# A nanobody against an Escherichia NleG effector

The target was a type III secretion effector of the NleG family from Escherichia, possibly a single domain of it.

Target sequence: ENMELLSNYQLEELLDKIEVCAFNVEHAQLQVPESLRTCPVTLCEPEDGVFMRNSMNSNVCMLYDKMALIYLVKARAAHPLSRESIAVSMIVGRDNCAFDSDRGNFVLKN

Starting nanobody (VHH): QVQLVESGGGMVQPGGSLRLSCAASGFTFSNYGMSWVRRAPGKGPEWVSDIFPPPEYTYYADSVKGRFTISRDNAKNTLYLQMNSLKPEDTALYYCVKLDFKNDELSVSWGQGTQVTVSS

This is the structural model for those sequences.
Amino acid sequence: ENMELLSNYQLEELLDKIEVCAFNVEHAQLQVPESLRTCPVTLCEPEDGVFMRNSMNSNVCMLYDKMALIYLVKARAAHPLSRESIAVSMIVGRDNCAFDSDRGNFVLKN
Amino acid sequence: QVQLVESGGGMVQPGGSLRLSCAASGFTFSNYGMSWVRRAPGKGPEWVSDIFPPPEYTYYADSVKGRFTISRDNAKNTLYLQMNSLKPEDTALYYCVKLDFKNDELSVSWGQGTQVTVSS
């Protein structure tokens, strides 16, 4: 009962975070290898994308298709890579990730 | 070394059913997430469905939800896609895909695809 109410509240918070963090991938002009512009769920370059951390303990992000991520969240699916529950803190704004050429990945700024 | 071989495609009338299979070898099948992705003529790839290892869950694109069922048989190293109530817009080349996440790097392996054609 309480878990169902908290799940629904967390779902709304996740969906809101995805909407706020989403960006047009073409307009962002991400100058990175093609594999980094490919969503690990759809295996395609997204039109609208969202960065998500690879796990709660990772500073590395991948680019996800916005609609695929919304679908995962609505289905209450586990994180496709880490198998954790998807948490709001995993969804990251465009300006909070940058390509790190030494690592060959998108990483959190700070 | 990784091999994915799709089968079960063919021609079918609208409303019909087909079952696609993907025989996997060269890796410990039960440890990896698997996907079906389709590509219609003149269109880009479209994700269809994923299935992940335990805790096992499946999920589907809205366009196929309720009509398609993804499953796997770990004893036979085989991925399946049961397609019911087929529509002309389901016509596409269907690919079996292995998802391999290691060291913060996603590596994907694709089969060669099996053609599904739905026409009256």

The site lay mostly in the target's loops. Its Pro40–Leu43 stretch met the binder's framework and third complementarity-determining region (CDR3), which also reached target Asn54, Val60, Met62 and Leu81. CDR2 faced target Ala77, Pro80 and Arg83, along with the helical Tyr71 and Leu72.

All structures and binding outcomes here were computed from models, not measured. Numbering is sequential along each chain, and every mutation is in the binder.

## Variant 1: Leu99→Phe

Leu99, in CDR3, rested against target Leu43. With phenylalanine in its place, computed binding went down sharply from that of the starting design. No reliable pose emerged, so it is only an inference that the rigid ring was too bulky for the space.

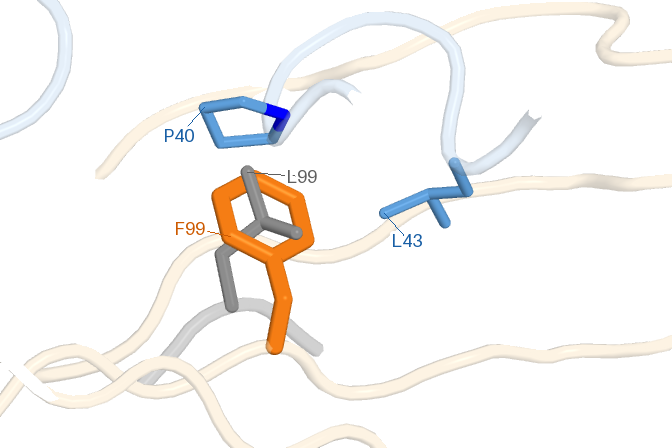
Leu99→Phe near target Pro40 and Leu43, with the old side chain gray, the new one orange and target residues blue. Throughout, dashed lines are the polar contacts of just the one model drawn; the discussion ignores those that don't recur across predictions.

## Variant 2: Phe52→Glu and Asp104→His

Phe52 in CDR2 lay against target Pro80 and Arg83, while Asp104 in CDR3 hydrogen-bonded to target Asn54 and touched Val60. Replacing both sent computed binding far down. The complex could not be modelled with confidence, and the loss of the aromatic ring, the carboxylate or both may have been responsible.

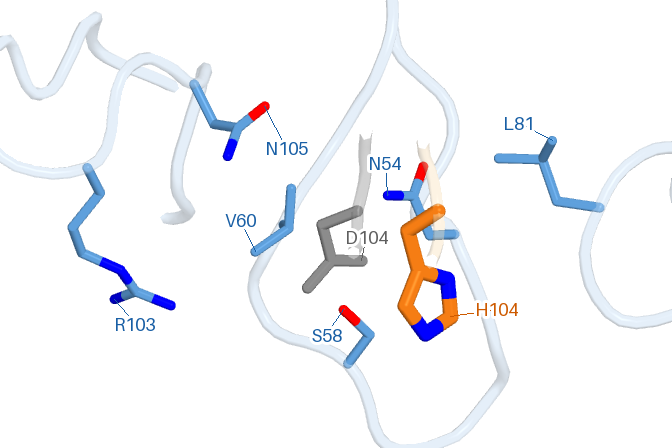
Asp104→His beside target Asn54, Ser58 and Val60.

## Variant 3: Phe101→Val

Valine replaced a CDR3 ring that contacted target Asn54 and Leu81. Computed binding went down. The new contacts were uncertain, but a short, branched side chain would probably struggle to span the same surface.

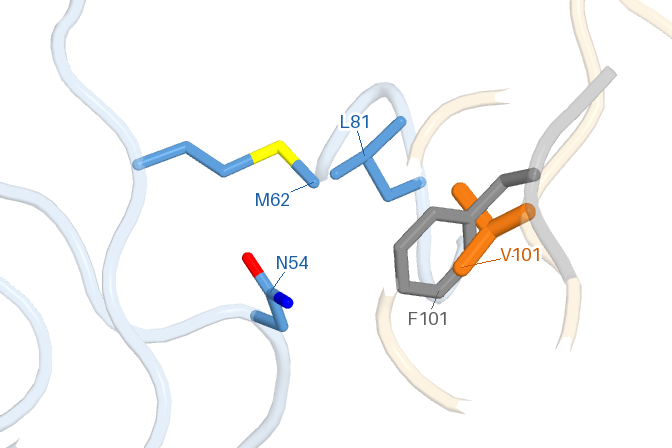
Phe101→Val with target Asn54, Met62 and Leu81.

## Variant 4: Val97→Tyr

Val97, at the base of CDR3, touched target Leu43. Tyrosine here brought a large fall in computed binding. The model gave no dependable arrangement, though the much larger side chain may have crowded the target or disturbed the base of the loop.

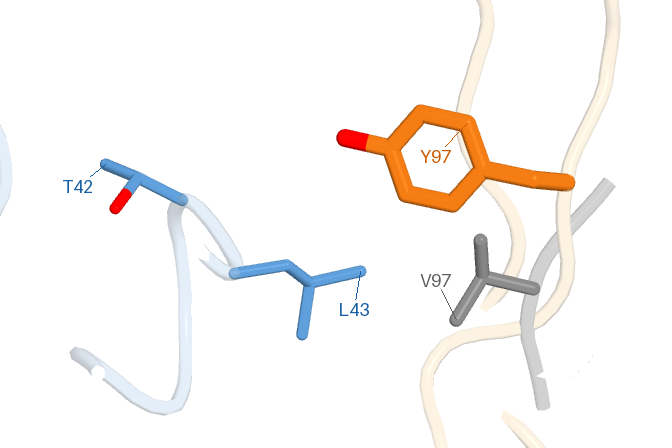
Val97→Tyr near target Thr42 and Leu43.

## Variant 5: Tyr57→Val and Leu99→Phe

This variant shortened Tyr57, a CDR2 residue touching target Ala77, and enlarged Leu99 beside target Leu43. Computed binding went down, leaving the starting nanobody as the best design so far. The drop was milder than with Leu99→Phe alone, but there was no trustworthy pose to explain why.

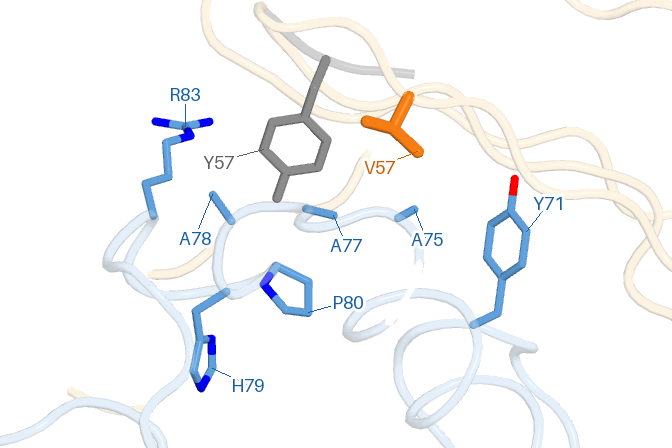
Tyr57→Val among target residues including Tyr71, Ala75 and Ala77.

## Variant 6: Tyr57→Phe and Glu105→Val

Tyr57, against target Ala77, lost its hydroxyl, and CDR3's Glu105, which only grazed target Met62, became valine. Computed binding went up markedly, and both mutations were carried forward.

Phe57 now nestled among target Tyr71, Leu72, Ala75 and Ala77, whereas Val105 made no persistent contact. Binder Trp47 gained target Leu43 and binder Pro55 gained target Ala78, although Phe52 lost its contact with target Arg83. Removing the hydroxyl plausibly let the ring settle into a largely nonpolar patch, but neither mutation was tested alone.

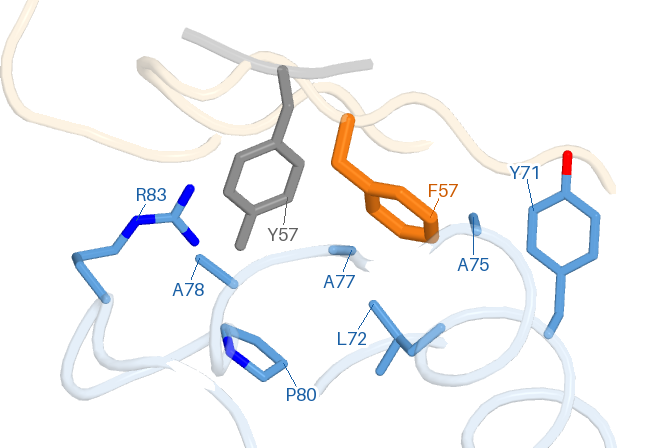
Tyr57→Phe with target Tyr71, Leu72, Ala75 and Ala77.

## Variant 7: Phe101→Met

Flexible methionine was substituted for the ring that met target Asn54 and Leu81. Relative to variant 6, computed binding went down. Met101 kept target Leu81 but lost Asn54, while binder Asp104 gained a hydrogen bond to target Ser58. As valine had also suggested, hydrophobicity alone seemed a poor substitute for the ring's broad face.

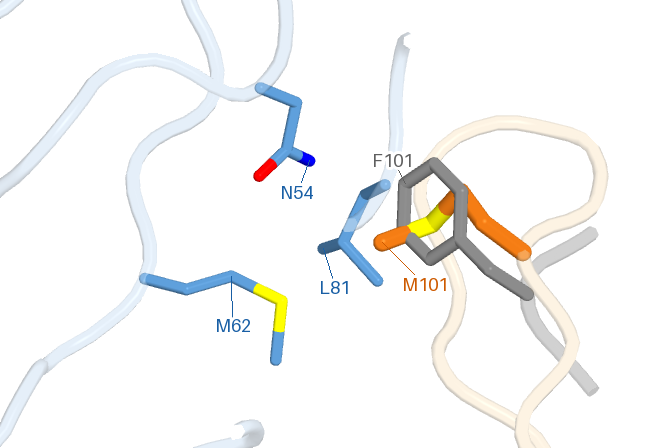
Phe101→Met beside target Asn54, Met62 and Leu81.

## Variant 8: Tyr59→Val

In the best design so far, Tyr59 of CDR2 touched target Val41, Ala68 and Tyr71. Computed binding went up with valine, and the mutation was kept. Val59 touched only target Tyr71, and binder Trp47 lost target Leu43. These reduced contacts do not explain the gain, though the smaller residue may have fitted more easily beside binder Phe57.

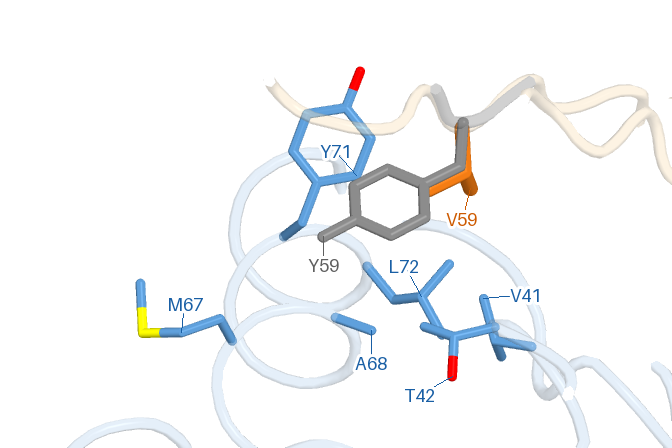
Tyr59→Val near target Val41, Ala68 and Tyr71.

## Variant 9: Phe52→Trp

Phe52, once again against both Pro80 and Arg83 of the target, was enlarged to tryptophan. This took computed binding down from the level of variant 8. Trp52 retained only target Pro80, suggesting that the wider indole could not lie against the arginine at the same time.

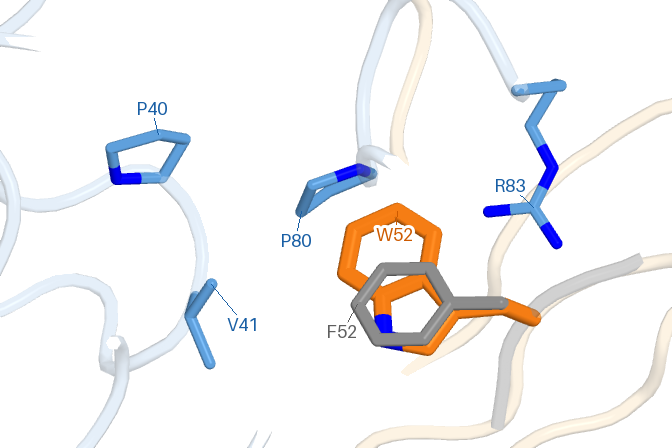
Phe52→Trp with target Pro40, Val41, Pro80 and Arg83.

## Variant 10: Pro54→Thr and Asp104→Ser

Pro54 in CDR2 just brushed target Arg83, and Asp104 hydrogen-bonded to target Asn54 while touching Val60. When both were replaced, computed binding went down steeply, and the binder's placement became uncertain. Threonine may have loosened CDR2, or serine may have been too short for aspartate's hydrogen bond; the effects could not be separated.

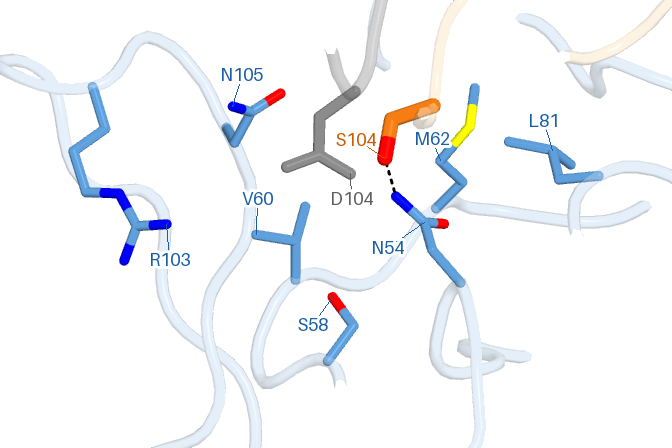
Asp104→Ser near target Asn54, Ser58 and Val60.

## Variant 11: Pro54→Asp and Pro55→Gly

Pro54 made only glancing contact with target Arg83, whereas Pro55 formed a backbone hydrogen bond to it and touched target Ala78. Exchanging the pair drove computed binding far down.

Neither new residue held a steady contact. Binder Pro53 also lost its backbone hydrogen bond to target Arg83, although Phe52 picked up target Ala78. Proline restricts a backbone and glycine frees it, so the loop probably lost the shape that presented its carbonyls to the arginine.

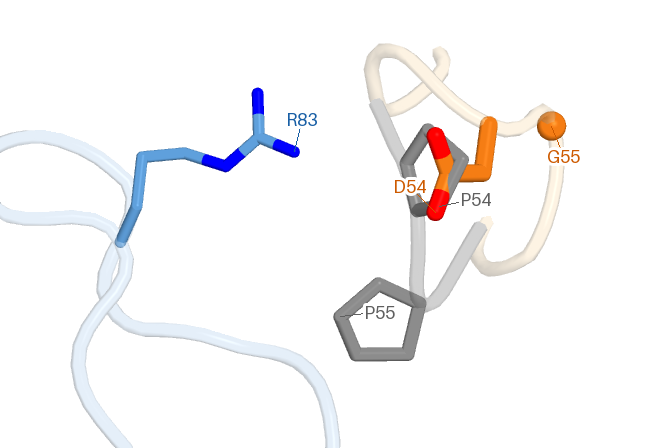
Pro54→Asp and Pro55→Gly beside target Arg83, with the old binder laid onto the new pose.

## Variant 12: Asp50→Lys and Leu99→Met

The charge was reversed at CDR2's Asp50, which scarcely reached target Val41, and methionine replaced Leu99 against target Leu43. Computed binding went down by a wide margin.

Lys50 contacted target Val41, Met99 reached target Pro40 and Leu43, and binder Val97 and Val108 also met that leucine. However, binder Trp47 lost a hydrogen bond to the backbone of target Val41, and Pro55 lost target Ala78. The extra packing apparently could not offset these losses or the possible cost of placing lysine against a nonpolar surface. Either mutation could have contributed.

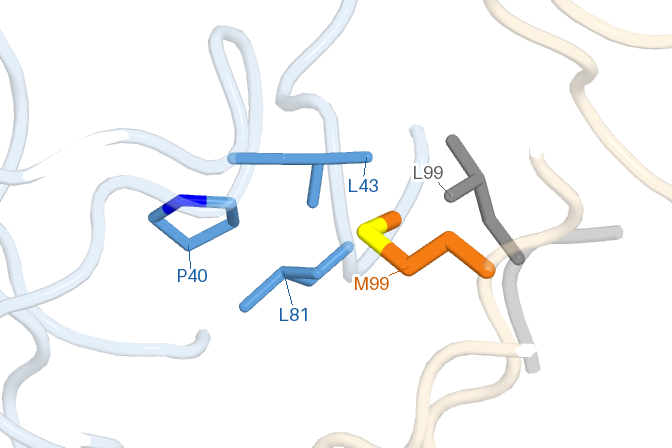
Leu99→Met with target Pro40, Leu43 and Leu81.

## Variant 13: Phe52→Leu

Leucine took the place of the ring lying on target Pro80 and Arg83. Computed binding went down, and variant 8 remained the best design so far. Like tryptophan, Leu52 kept only the target's proline, perhaps because it lacked a flat face to set against the arginine.

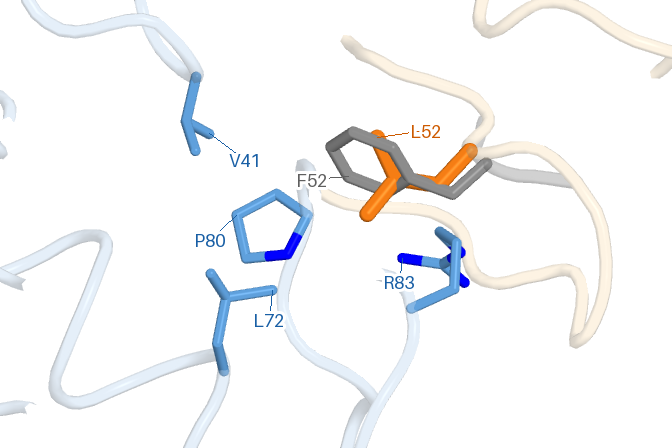
Phe52→Leu near target Val41, Leu72, Pro80 and Arg83.

## Variant 14: Leu106→Phe

Leu106 in CDR3 touched target Pro40. With phenylalanine, computed binding went up, making this the best design so far. Phe106 kept target Pro40 and added Leu43, Met62 and Leu81, while binder Asp104 gained a hydrogen bond to target Ser58. The ring appeared to fill a hydrophobic hollow that leucine had only partly occupied.

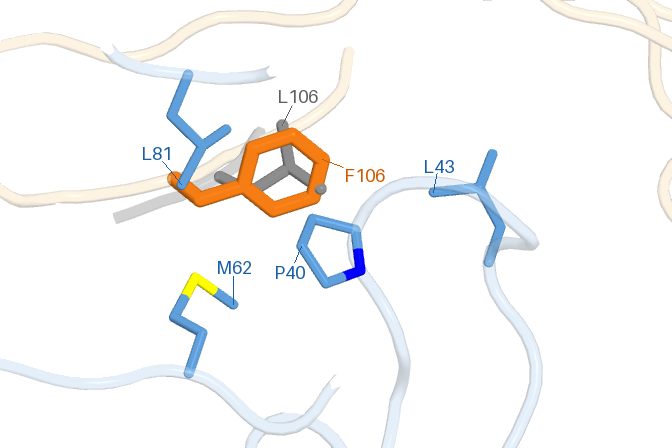
Leu106→Phe among target Pro40, Leu43, Met62 and Leu81.

## Variant 15: Phe52→Val

Phe52, still bridging target Pro80 and Arg83, was cut back to valine. Against variant 14, computed binding went down heavily.

Val52 kept only target Arg83. Binder Pro53 lost its backbone hydrogen bond to that arginine and Pro55 lost target Ala78, although binder Asp50 and Val97 gained target Val41 and Leu43, respectively. The ring thus seemed to help position the neighbouring loop as well as cover the target.

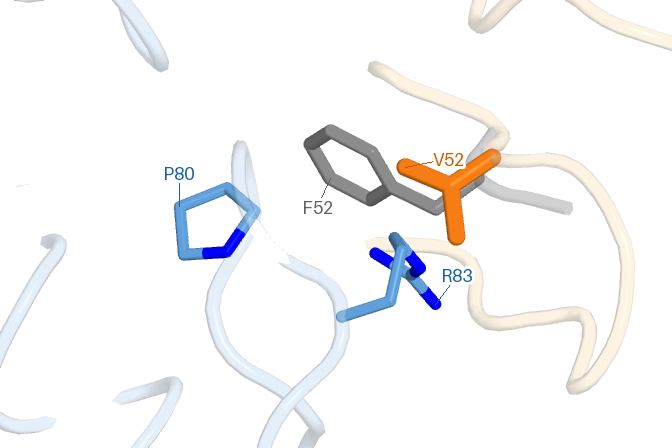
Phe52→Val beside target Pro80 and Arg83.

## Variant 16: Phe57→Val and Phe101→His

Phe57 covered target Tyr71, Leu72, Ala75 and Ala77, and Phe101 met target Asn54 and Leu81. Changing both produced a large drop in computed binding.

Val57 lost target Leu72. His101 lost target Asn54, but still touched Leu81 and hydrogen-bonded to its backbone. Elsewhere, binder Phe52 gained target Val41 and Leu72, and binder Thr58 made a backbone hydrogen bond to target Tyr71, while Pro55 let go of target Ala78 and Arg83. The new bonds apparently did not repay the disturbed packing, though neither mutation can be singled out.

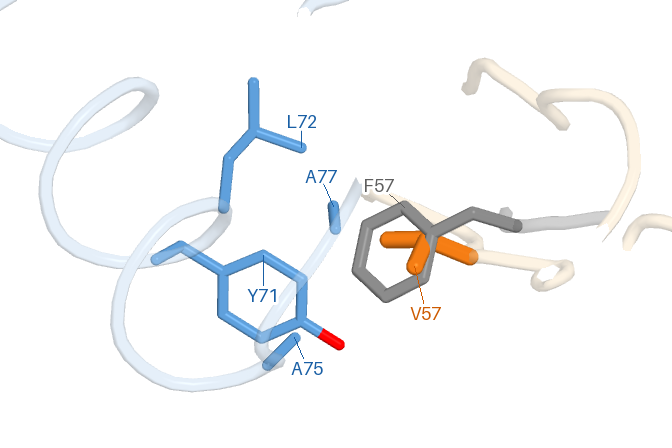
Phe57→Val with target Tyr71, Leu72, Ala75 and Ala77.

## The final design and the target's preferences

Variant 14 was the best overall, carrying Tyr57→Phe, Tyr59→Val, Glu105→Val and Leu106→Phe. Its computed binding stood far above that of the start, and its interface was modelled with confidence.

Final sequence: QVQLVESGGGMVQPGGSLRLSCAASGFTFSNYGMSWVRRAPGKGPEWVSDIFPPPEFTVYADSVKGRFTISRDNAKNTLYLQMNSLKPEDTALYYCVKLDFKNDVFSVSWGQGTQVTVSS

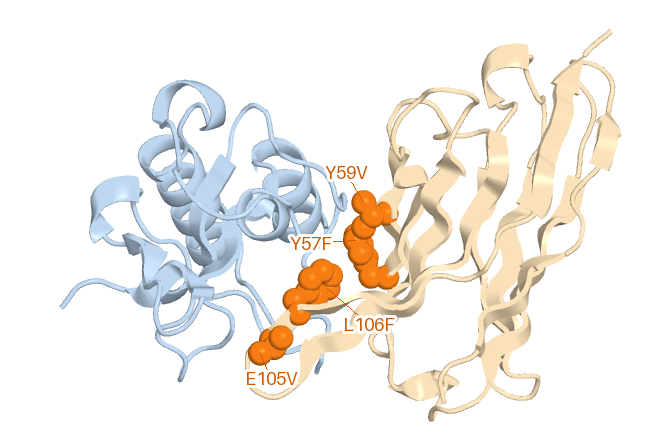
The final complex, with the target pale blue, the binder pale orange and side chains that differ from the start as orange spheres.

The predictions favored phenylalanine at four binder positions: 52 against target Pro80 and Arg83, 57 on the target's patch from Tyr71 to Ala77, 101 across target Asn54 and Leu81, and 106 among target Pro40, Leu43, Met62 and Leu81. Shape seemed especially important at 52, where larger and smaller hydrophobic residues both lowered computed binding. Aliphatic residues were preferred to the aromatics tried elsewhere: valine at 59 and 97, and leucine at 99.

The favored polar contacts ran from binder Trp47 to the backbone of target Val41, from binder Asp104 to target Asn54 and Ser58, and from the proline-rich CDR2 backbone to target Arg83.

The predictions argued against adding rings at binder positions 97 and 99 or removing them at 52 and 101. Less certainly, because the mutations came in pairs, they also discouraged lysine at 50 and replacement of Asp104 or the CDR2 prolines. They favored side chains that fitted the local surface and preserved these hydrogen bonds over those that merely added contacts.